# A nanobody against the molybdopterin synthase sulfur carrier subunit

The target is the molybdopterin synthase sulfur carrier subunit from Actinomycetaceae.

Target sequence: MTRAHVTYFAGAAEAAGTRTETVDVPQSIDAAELRACLAVGKSVHFADLVGVCALIIDGQTISEAERCQLGDNVQIEVLPPFAGG

Starting nanobody, numbered sequentially along the chain: QVQLVESGGGVVQPGRSLRLSCAASGSISRIIAMGWYRQAPGKQRELVASILVGSELTNYADSVKGRFTISRDNSKNTMYLQMNSLKPEDTAVYYCYAGSRKRQDDEHLGYRRYWGQGTQVTVSS

Structure prediction before any mutation:
């Protein structure tokens, strides 16, 4: 399991009900699975929003088509979609 | 699209058990998560249990740990919630959900949930 330190920005923080949290996630994961993990225990509105947020892991965007192998601890940033974004 | 059909709800006395079922059909190959939420009158829908399909990682609300067990039968695309030692506080409409991969555009592999219509569980003497 990976310990993910998650930071939510703008409308994602409002929908999540927090700006930061720690979540344990599988070490082998794709972007859809990560969104599913973040949505556990959150509102229906958050679950819809996180489905389209940008995900940044340790300062890099992940390839949405590939599985990641995560270290023991990662920093995840969750940004809602913007025009121009 | 994914369709979900819940069954197994009912009226039972405290201390008894029920087993809920959720059968998935349609575009099921993209399902990556399934679970149960419940909603009591005047309250918001809250997590009961979830399971990730690939890793089989489970998550439970604190109020049901040790009493409820989520499981899946891969051969039938059916998820179950075994509810033991039921309490009046467990009275609610129970909704199953399935979360699936959804491509948003060429660069984003999104996530979308589908919901069942709910099944009533009532625990009273």
């Amino acid at each position: 399991m990976t310990r993910a330190h998650v930071t939510y920005f703008a409308g994602a923080a409002e929908a999540a009900g927090t700006r930061t949290e720690t979540v344990d996630v599988p070490q082998s994961i794709d972007a859809a699975e990560l969104r599913a993990c973040l949505a556990v225990g959150k509102s229906v509105h958050f679950a819809d929003l996180v489905g389209v947020c940008a995900l940044i892991i340790d300062g890099q965007t992940i390839s949405e088509a590939e599985r990641c192998q995560l270290g023991d601890n990662v920093q995840i940033e969750v940004l809602p979609p913007f025009a121009g974004g | 699209q994914v369709q979900l059909v819940e069954s197994g709800g009912g009226v039972v006395q405290p201390g008894r058990s029920l087993r809920l079922s959720c059968a998935a059909s349609g575009s099921i190959s993209r399902i990556i998560a399934m679970g149960w939420y419940r909603q009591a009158p005047g309250k918001q829908r809250e997590l009961v249990a979830s399971i990730l399909v690939g890793s089989e990682l489970t998550n439970y609300a604190d109020s049901v740990k040790g009493r409820f067990t989520i499981s899946r039968d891969n051969s039938k695309n059916t998820m179950y919630l075994q509810m033991n030692s039921l309490k009046p506080e467990d009275t609610a409409v129970y909704y199953c959900y399935a979360g699936s991969r959804k491509r948003q555009d060429d660069e984003h592999l999104g996530y979308r949930r589908y919901w069942g219509q709910g099944t009533q569980v009532t625990v009273s003497s």

Every structure and outcome here is a computed prediction, and none comes from an experiment.

## CDR3 along the target's helices

We begin with H108Y and L109K in the binder's CDR3. H108 only grazes target R35 and E64, while L109 rests against target A32 and E64 and hydrogen bonds through its backbone to R35 and E64. The pair is predicted to weaken binding. Y108 settles against E64, but K109 merely brushes target G51 and V52. Losing the leucine's contacts may be the cost, though we cannot separate the two mutations.

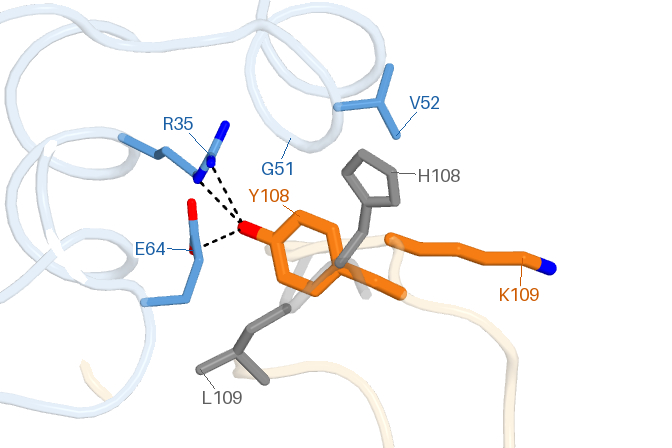
H108Y and L109K near target R35, G51, V52 and E64, with the old binder laid onto the new pose, old side chains gray, new ones orange and target residues blue. These views use one predicted model apiece and draw its polar contacts as dashes; a bond that most other predictions lack is treated as absent in the text.

Next comes Y111L alone. The binder's tyrosine lies against target R35 and A36 and makes a backbone hydrogen bond with G51. Relative to the start, this variant is predicted to weaken binding. The pose shifts: L111 meets target A32, binder G110 takes over the bond to G51, and framework Y37 loses its hydrogen bond to the backbone of target K42. The new contacts apparently do not repay the lost ones here.

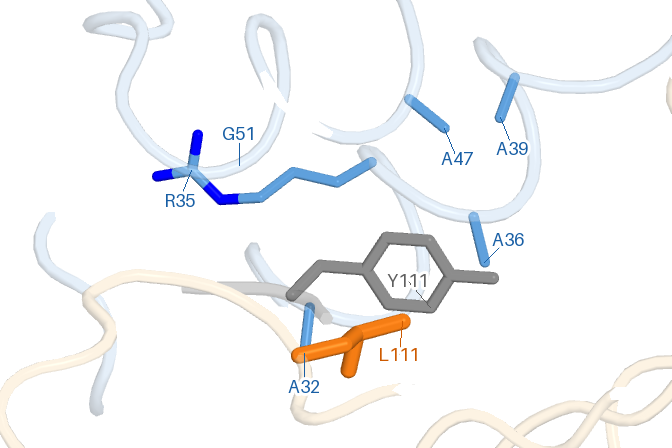
Y111L with target A32, R35, A36, A39, A47 and G51.

## CDR1 and CDR2 around target A36 and C37

Now we combine A33V in CDR1 with L109K. Binder A33 hardly reaches target A36, and L109 has its contacts with target A32, R35 and E64. The combination is predicted to weaken binding. V33 does press against A36, but K109 only skims G51 and E64, binder I32 leaves target E33, and binder Y37 loses its bond to K42. Either mutation could be responsible.

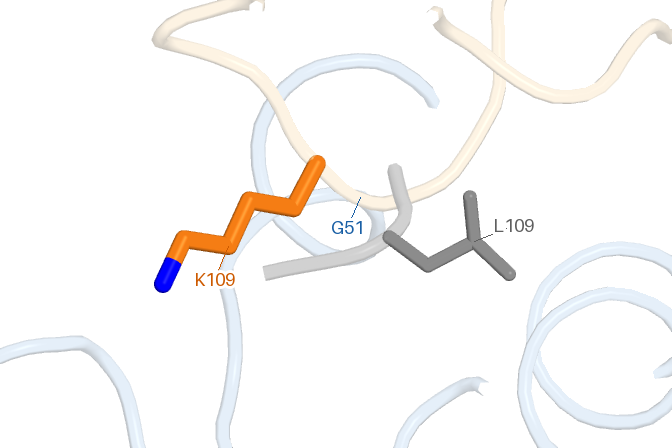
L109K beside target G51, with the old binder laid onto the new pose.

What about A33V by itself, again replacing the alanine that grazes target A36? It is predicted to weaken binding greatly. The valine gains its contact with A36, yet binder L109 loses its hold on target A32 and R35, and the bond from binder Y37 to K42 goes too. A branched side chain probably crowds this spot against the helix, so one added contact costs several elsewhere.

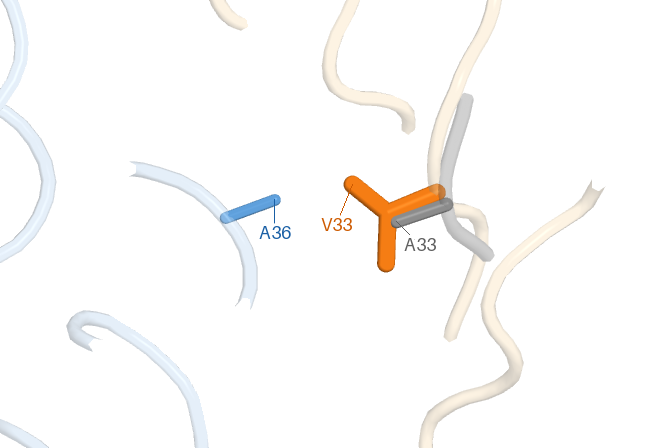
A33V facing target A36.

In CDR2, we try L52D with N59V. Binder L52 sits on target P26 and C37, and N59 sits on V40. These mutations are predicted to weaken binding severely, and no reliable pose emerges. Burying a charged aspartate against proline and cysteine would be costly, although the valine may share the blame. The starting design remains the running best.

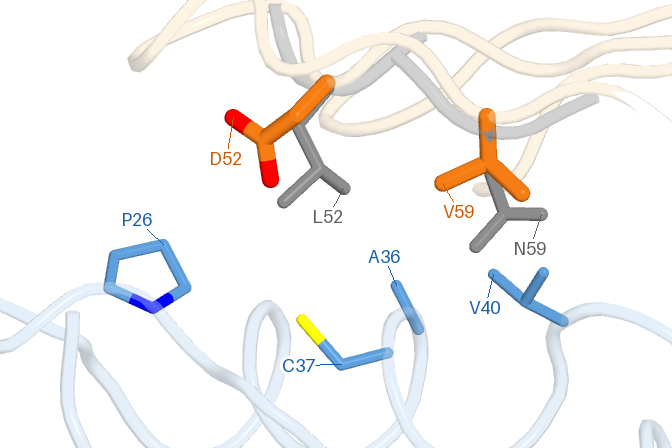
L52D and N59V laid onto the earlier pose, with target P26, A36, C37 and V40.

## CDR3 and the acidic residues opposite it

The next variant joins E107Y to Y111L. Binder E107 lightly touches target E64, and Y111 lies on R35 and A36 while bonding to G51. Together they are predicted to strengthen binding, and both enter the running best. The pose shifts, with L111 on target A32 and framework Y37 and R45 against V44, where R45 adds a backbone hydrogen bond. Since Y111L alone fared worse, E107Y makes the difference in this setting. Y107 holds no lasting contact, so the gain may come from removing a negative charge near E64.

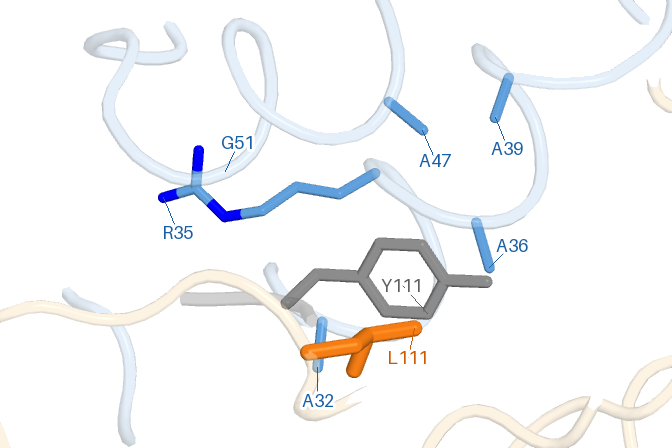
Y111L among target A32, R35, A36, A39, A47 and G51.

From this new base we make R101S. The binder's arginine forms salt bridges with target D30 and E33, but also lies near the positive R67. Serine is predicted to weaken binding sharply, leaving no dependable pose. Pairing with the acidic patch seems to matter much more than any repulsion from R67, and a short, neutral side chain cannot supply it.

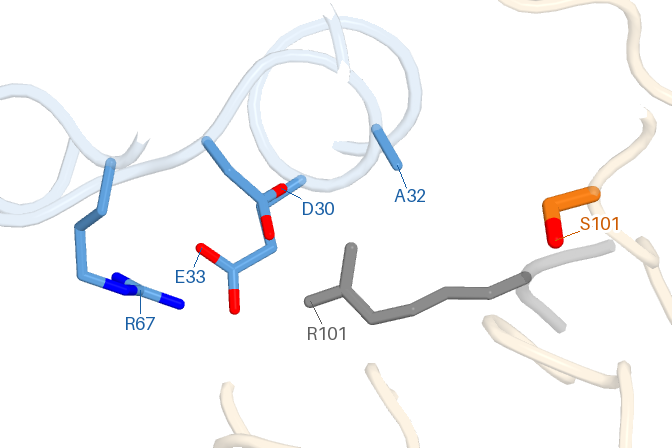
R101S with target D30, A32, E33 and R67.

Then we pair S55G in CDR2 with L109V. Binder S55 rests on target P26, and L109 now only grazes G51. The variant is predicted to weaken binding substantially, and the model cannot place it with confidence. Glycine removes the side chain that met P26 and may loosen the loop, while valine adds branching near the CDR3 backbone. Either could contribute.

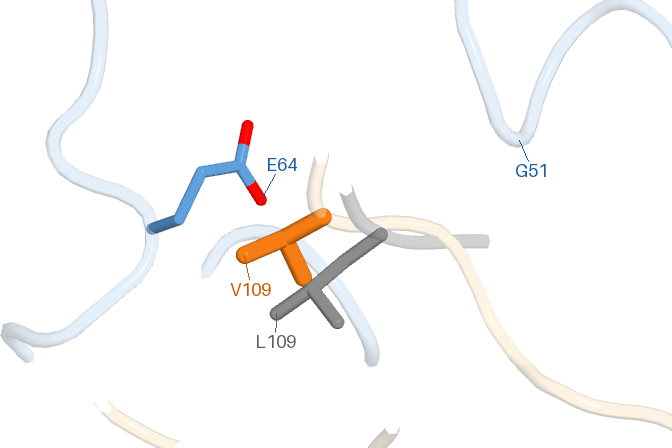
L109V near target G51 and E64.

## CDR1 and CDR3 around target A32 and G51

I32V trims a single carbon from the binder isoleucine that leans on target A32 and E33. The mutation is predicted to weaken binding greatly, and no trustworthy pose is found. That suggests the isoleucine's full reach is needed to meet the helix.

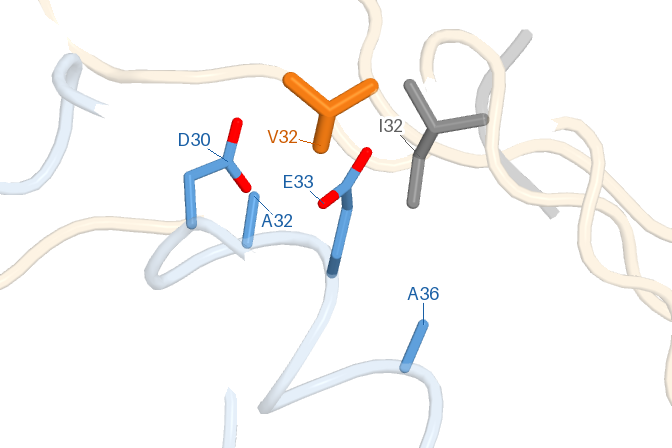
I32V with target D30, A32, E33 and A36.

Now take L109R and G110R. Binder L109 brushes target G51, and G110 makes a backbone hydrogen bond to it. The two arginines are predicted to weaken binding by a wide margin. R109 finds no stable partner, and R110 only skims G51, without the hydrogen bond. A bulky residue at 110 may keep the backbones apart, though this pair does not isolate that effect.

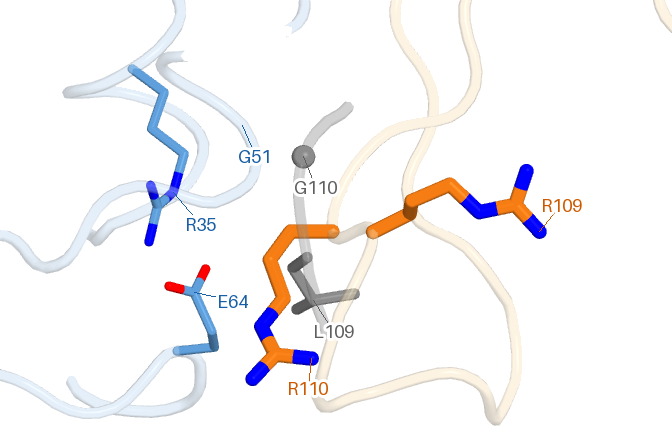
L109R and G110R near target R35, G51 and E64.

We return to I32V, this time with L109G, replacing the binder's isoleucine on target A32 and E33 and its leucine at the edge of G51. This variant is predicted to weaken binding considerably. V32 scarcely reaches A32 and E33, and G109 stays in faint contact with G51. That fits the idea that valine is too short at 32.

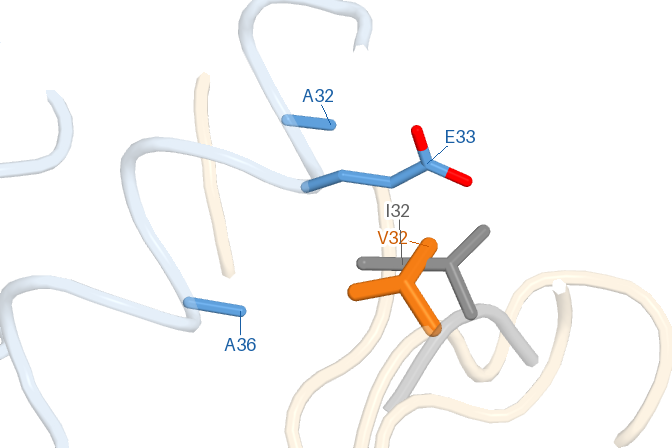
I32V opposite target A32, E33 and A36.

L109W and L111F bring aromatic rings to the binder leucines that graze target G51 and rest on A32, respectively. They are predicted to weaken binding drastically, and the complex has no convincing pose. Two large rings may be more than this arrangement can accommodate, even though the starting pose held a tyrosine at 111.

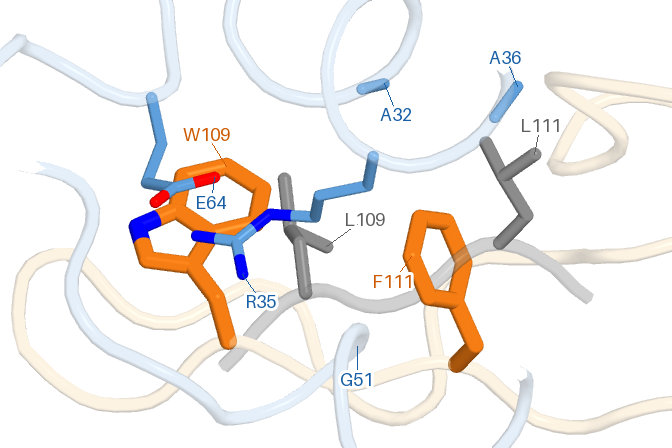
L109W and L111F with target A32, R35, A36, G51 and E64.

## The middle of CDR3

D105W replaces a binder aspartate that has no consistent contact with the target. This mutation is predicted to strengthen binding, and it joins the running best. The tryptophan has no consistent contact either, so the contacts do not explain the gain. A change in the loop's shape, or one less negative charge facing an acidic target, is possible.

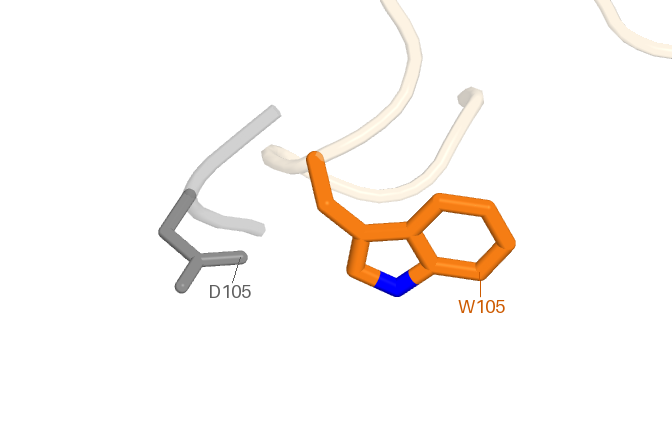
D105W, with the old binder laid onto the new pose and no target residue close enough to draw.

## CDR2 and the surface around target P26

Here we try L57M with N59I. Binder L57 covers target M1, D24, V25 and P26, while N59 meets V40. The pair is predicted to weaken binding markedly. M57 keeps M1, V25 and P26 but loses D24, I59 touches C37 as well as V40, and binder L52 loses contact with target E33. The extra nonpolar contact evidently does not compensate, perhaps because the loop sits differently. Both variants with a branched, nonpolar residue at 59 have fared badly, though each carries another mutation.

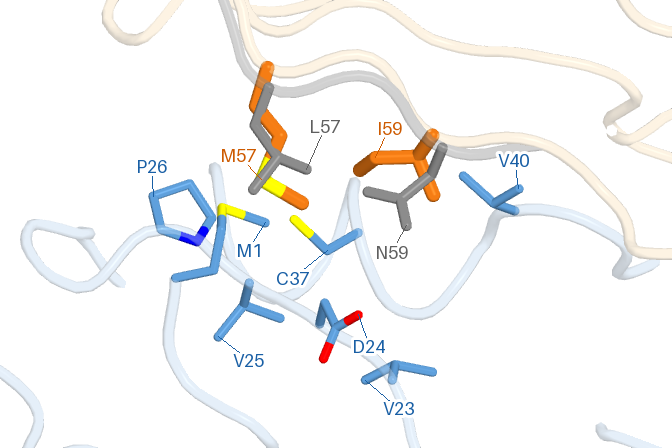
L57M and N59I with target M1, V23, D24, V25, P26, C37 and V40.

S55K comes next, together with L109F. Binder S55 lies on target P26, and in the current running best L109 lies on E64. This combination is predicted to weaken binding a great deal. K55 touches P26 and E33 and hydrogen bonds to the backbone of target S28, but it also brings a positive charge close to R67. F109 gives up E64 and barely reaches G51. The repulsion, the lost contact or both may outweigh the new bond.

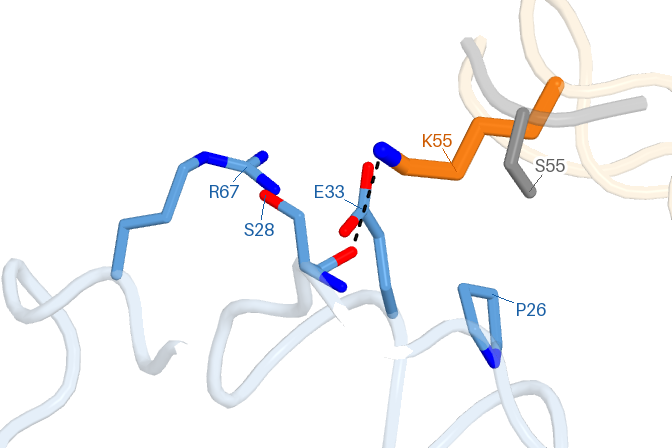
S55K with target P26, S28, E33 and R67.

## The CDR3 and CDR2 sides of the site

G110L changes only the binder glycine whose backbone bonds to target G51. It is predicted to weaken binding heavily, and no credible pose results. Along with the earlier arginine, this suggests that the loop needs glycine's small size or backbone freedom to approach G51.

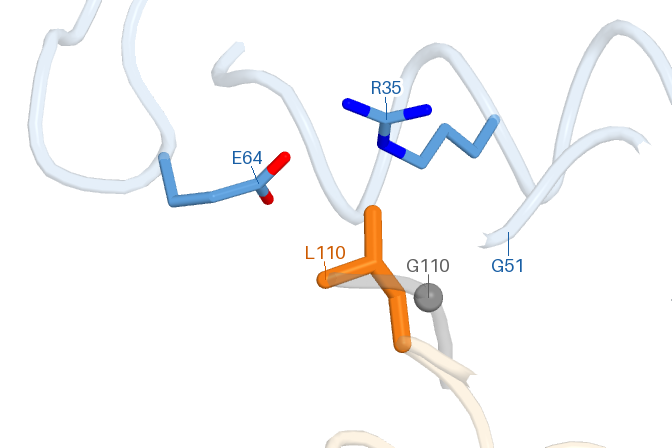
G110L near target R35, G51 and E64.

Now consider R101G with L111V. Binder R101 forms a salt bridge with target D30, close to R67, and L111 rests on A32 and A36. The variant is predicted to weaken binding. Neither new residue keeps a regular contact, and the pose shifts. CDR2 picks up contacts with target E33 and A36, but binder I32 leaves the helix and R45 loses its bond to V44. As with R101S, losing the salt bridge is a likely cause, though valine may contribute.

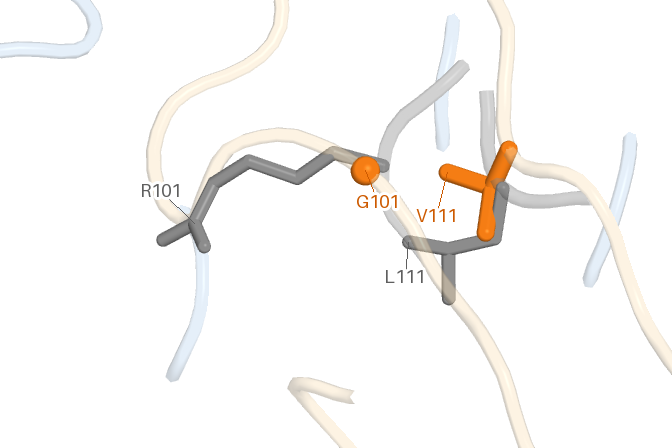
R101G and L111V, with the old binder laid onto the new pose and no target residue near enough to show.

We next combine L57A with L109K. Binder L57 spans target M1, D24, V25 and P26, and L109 touches E64. The two are predicted to strengthen binding, and both are carried into the running best. A57 retains only M1 and P26. K109 lies against target R35 and E64 and takes over the backbone bond to G51 from binder G110, while L111 loses its contact with target A32. Lysine plausibly suits the acidic E64, and alanine may let CDR2 settle more easily. Neither can claim the credit alone, and L109K also appeared in two variants that fared worse in the starting pose.

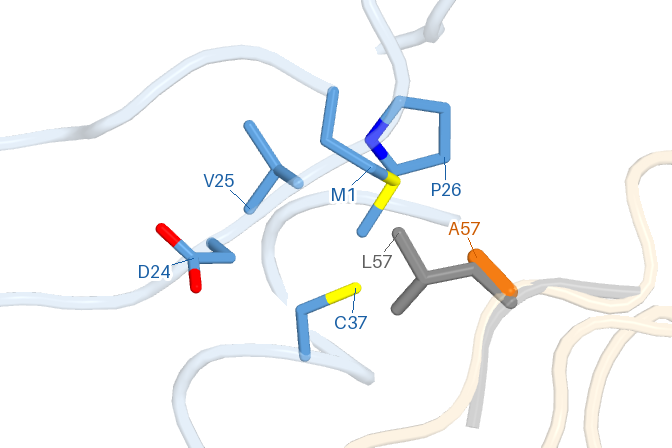
L57A with target M1, D24, V25, P26 and C37.

I28T in CDR1 and Y107S in CDR3 replace two binder residues with no persistent target contact. They are predicted to leave binding about the same, and the running best stays as it is. Neither new residue engages the target. The ring at 107 therefore seems dispensable, consistent with the earlier gain coming from removing the glutamate.

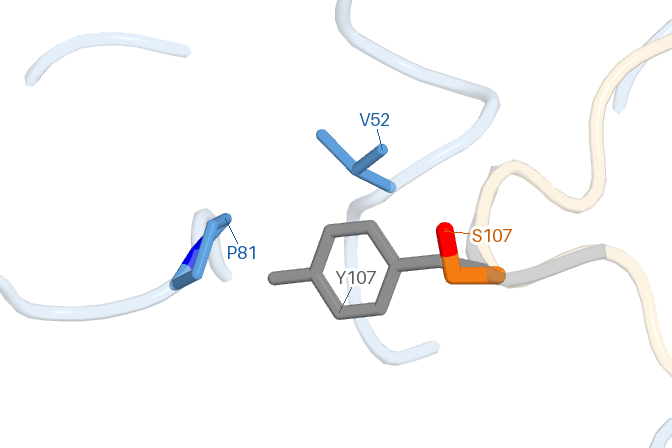
Y107S with target V52 and P81.

## What this target wants from a binder

The best design overall carries L57A, D105W, E107Y, L109K and Y111L. It is predicted to bind far more strongly than the start, with a confidently modelled interface.

Final sequence: QVQLVESGGGVVQPGRSLRLSCAASGSISRIIAMGWYRQAPGKQRELVASILVGSEATNYADSVKGRFTISRDNSKNTMYLQMNSLKPEDTAVYYCYAGSRKRQWDYHKGLRRYWGQGTQVTVSS

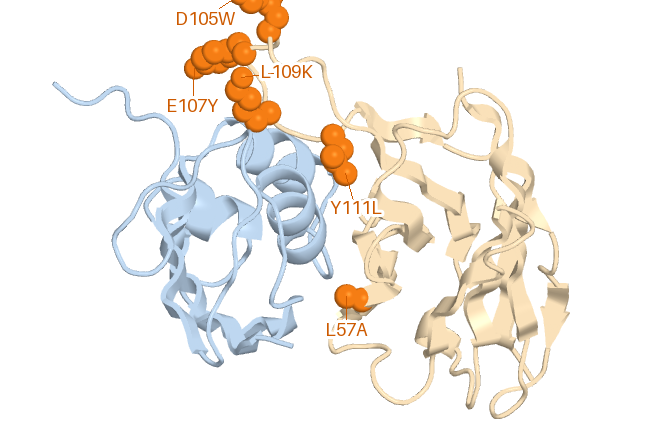
The whole final complex, with the target pale blue, the binder pale orange and side chains that differ from the start as orange spheres.

The predictions favor isoleucine at binder position 32 against target A32 and E33, a small alanine beside it at 33, and arginine at 101 to pair with target D30. In CDR3 they favor glycine at 110 and a backbone hydrogen bond to target G51, supplied in the final design by K109 as it lies along R35 and E64. Neutral residues are preferred over acids at 105 and 107, while leucine at 111 is favored only in company with the change at 107.

In CDR2, the favored arrangement puts nonpolar L52 on target P26 and C37, small residues at 55 and 57 against P26, and N59 on V40 with a hydrogen bond to the backbone of D24. The modelled interface also uses binder Y37, R45 and W115 around target V44, L47 along target A39 to K42, and a salt bridge from R113 to target D48, though no variant tests these positions.

The predictions argue most clearly against shortening binder I32, removing the charge at 101, or adding bulk at 33 or 110. Paired mutations also caution against an acid at 52, lysine at 55, branched nonpolar residues at 59 and aromatic rings at 109. An added contact is no guarantee of better predicted binding, so each mutation is best judged by what happens across the whole interface.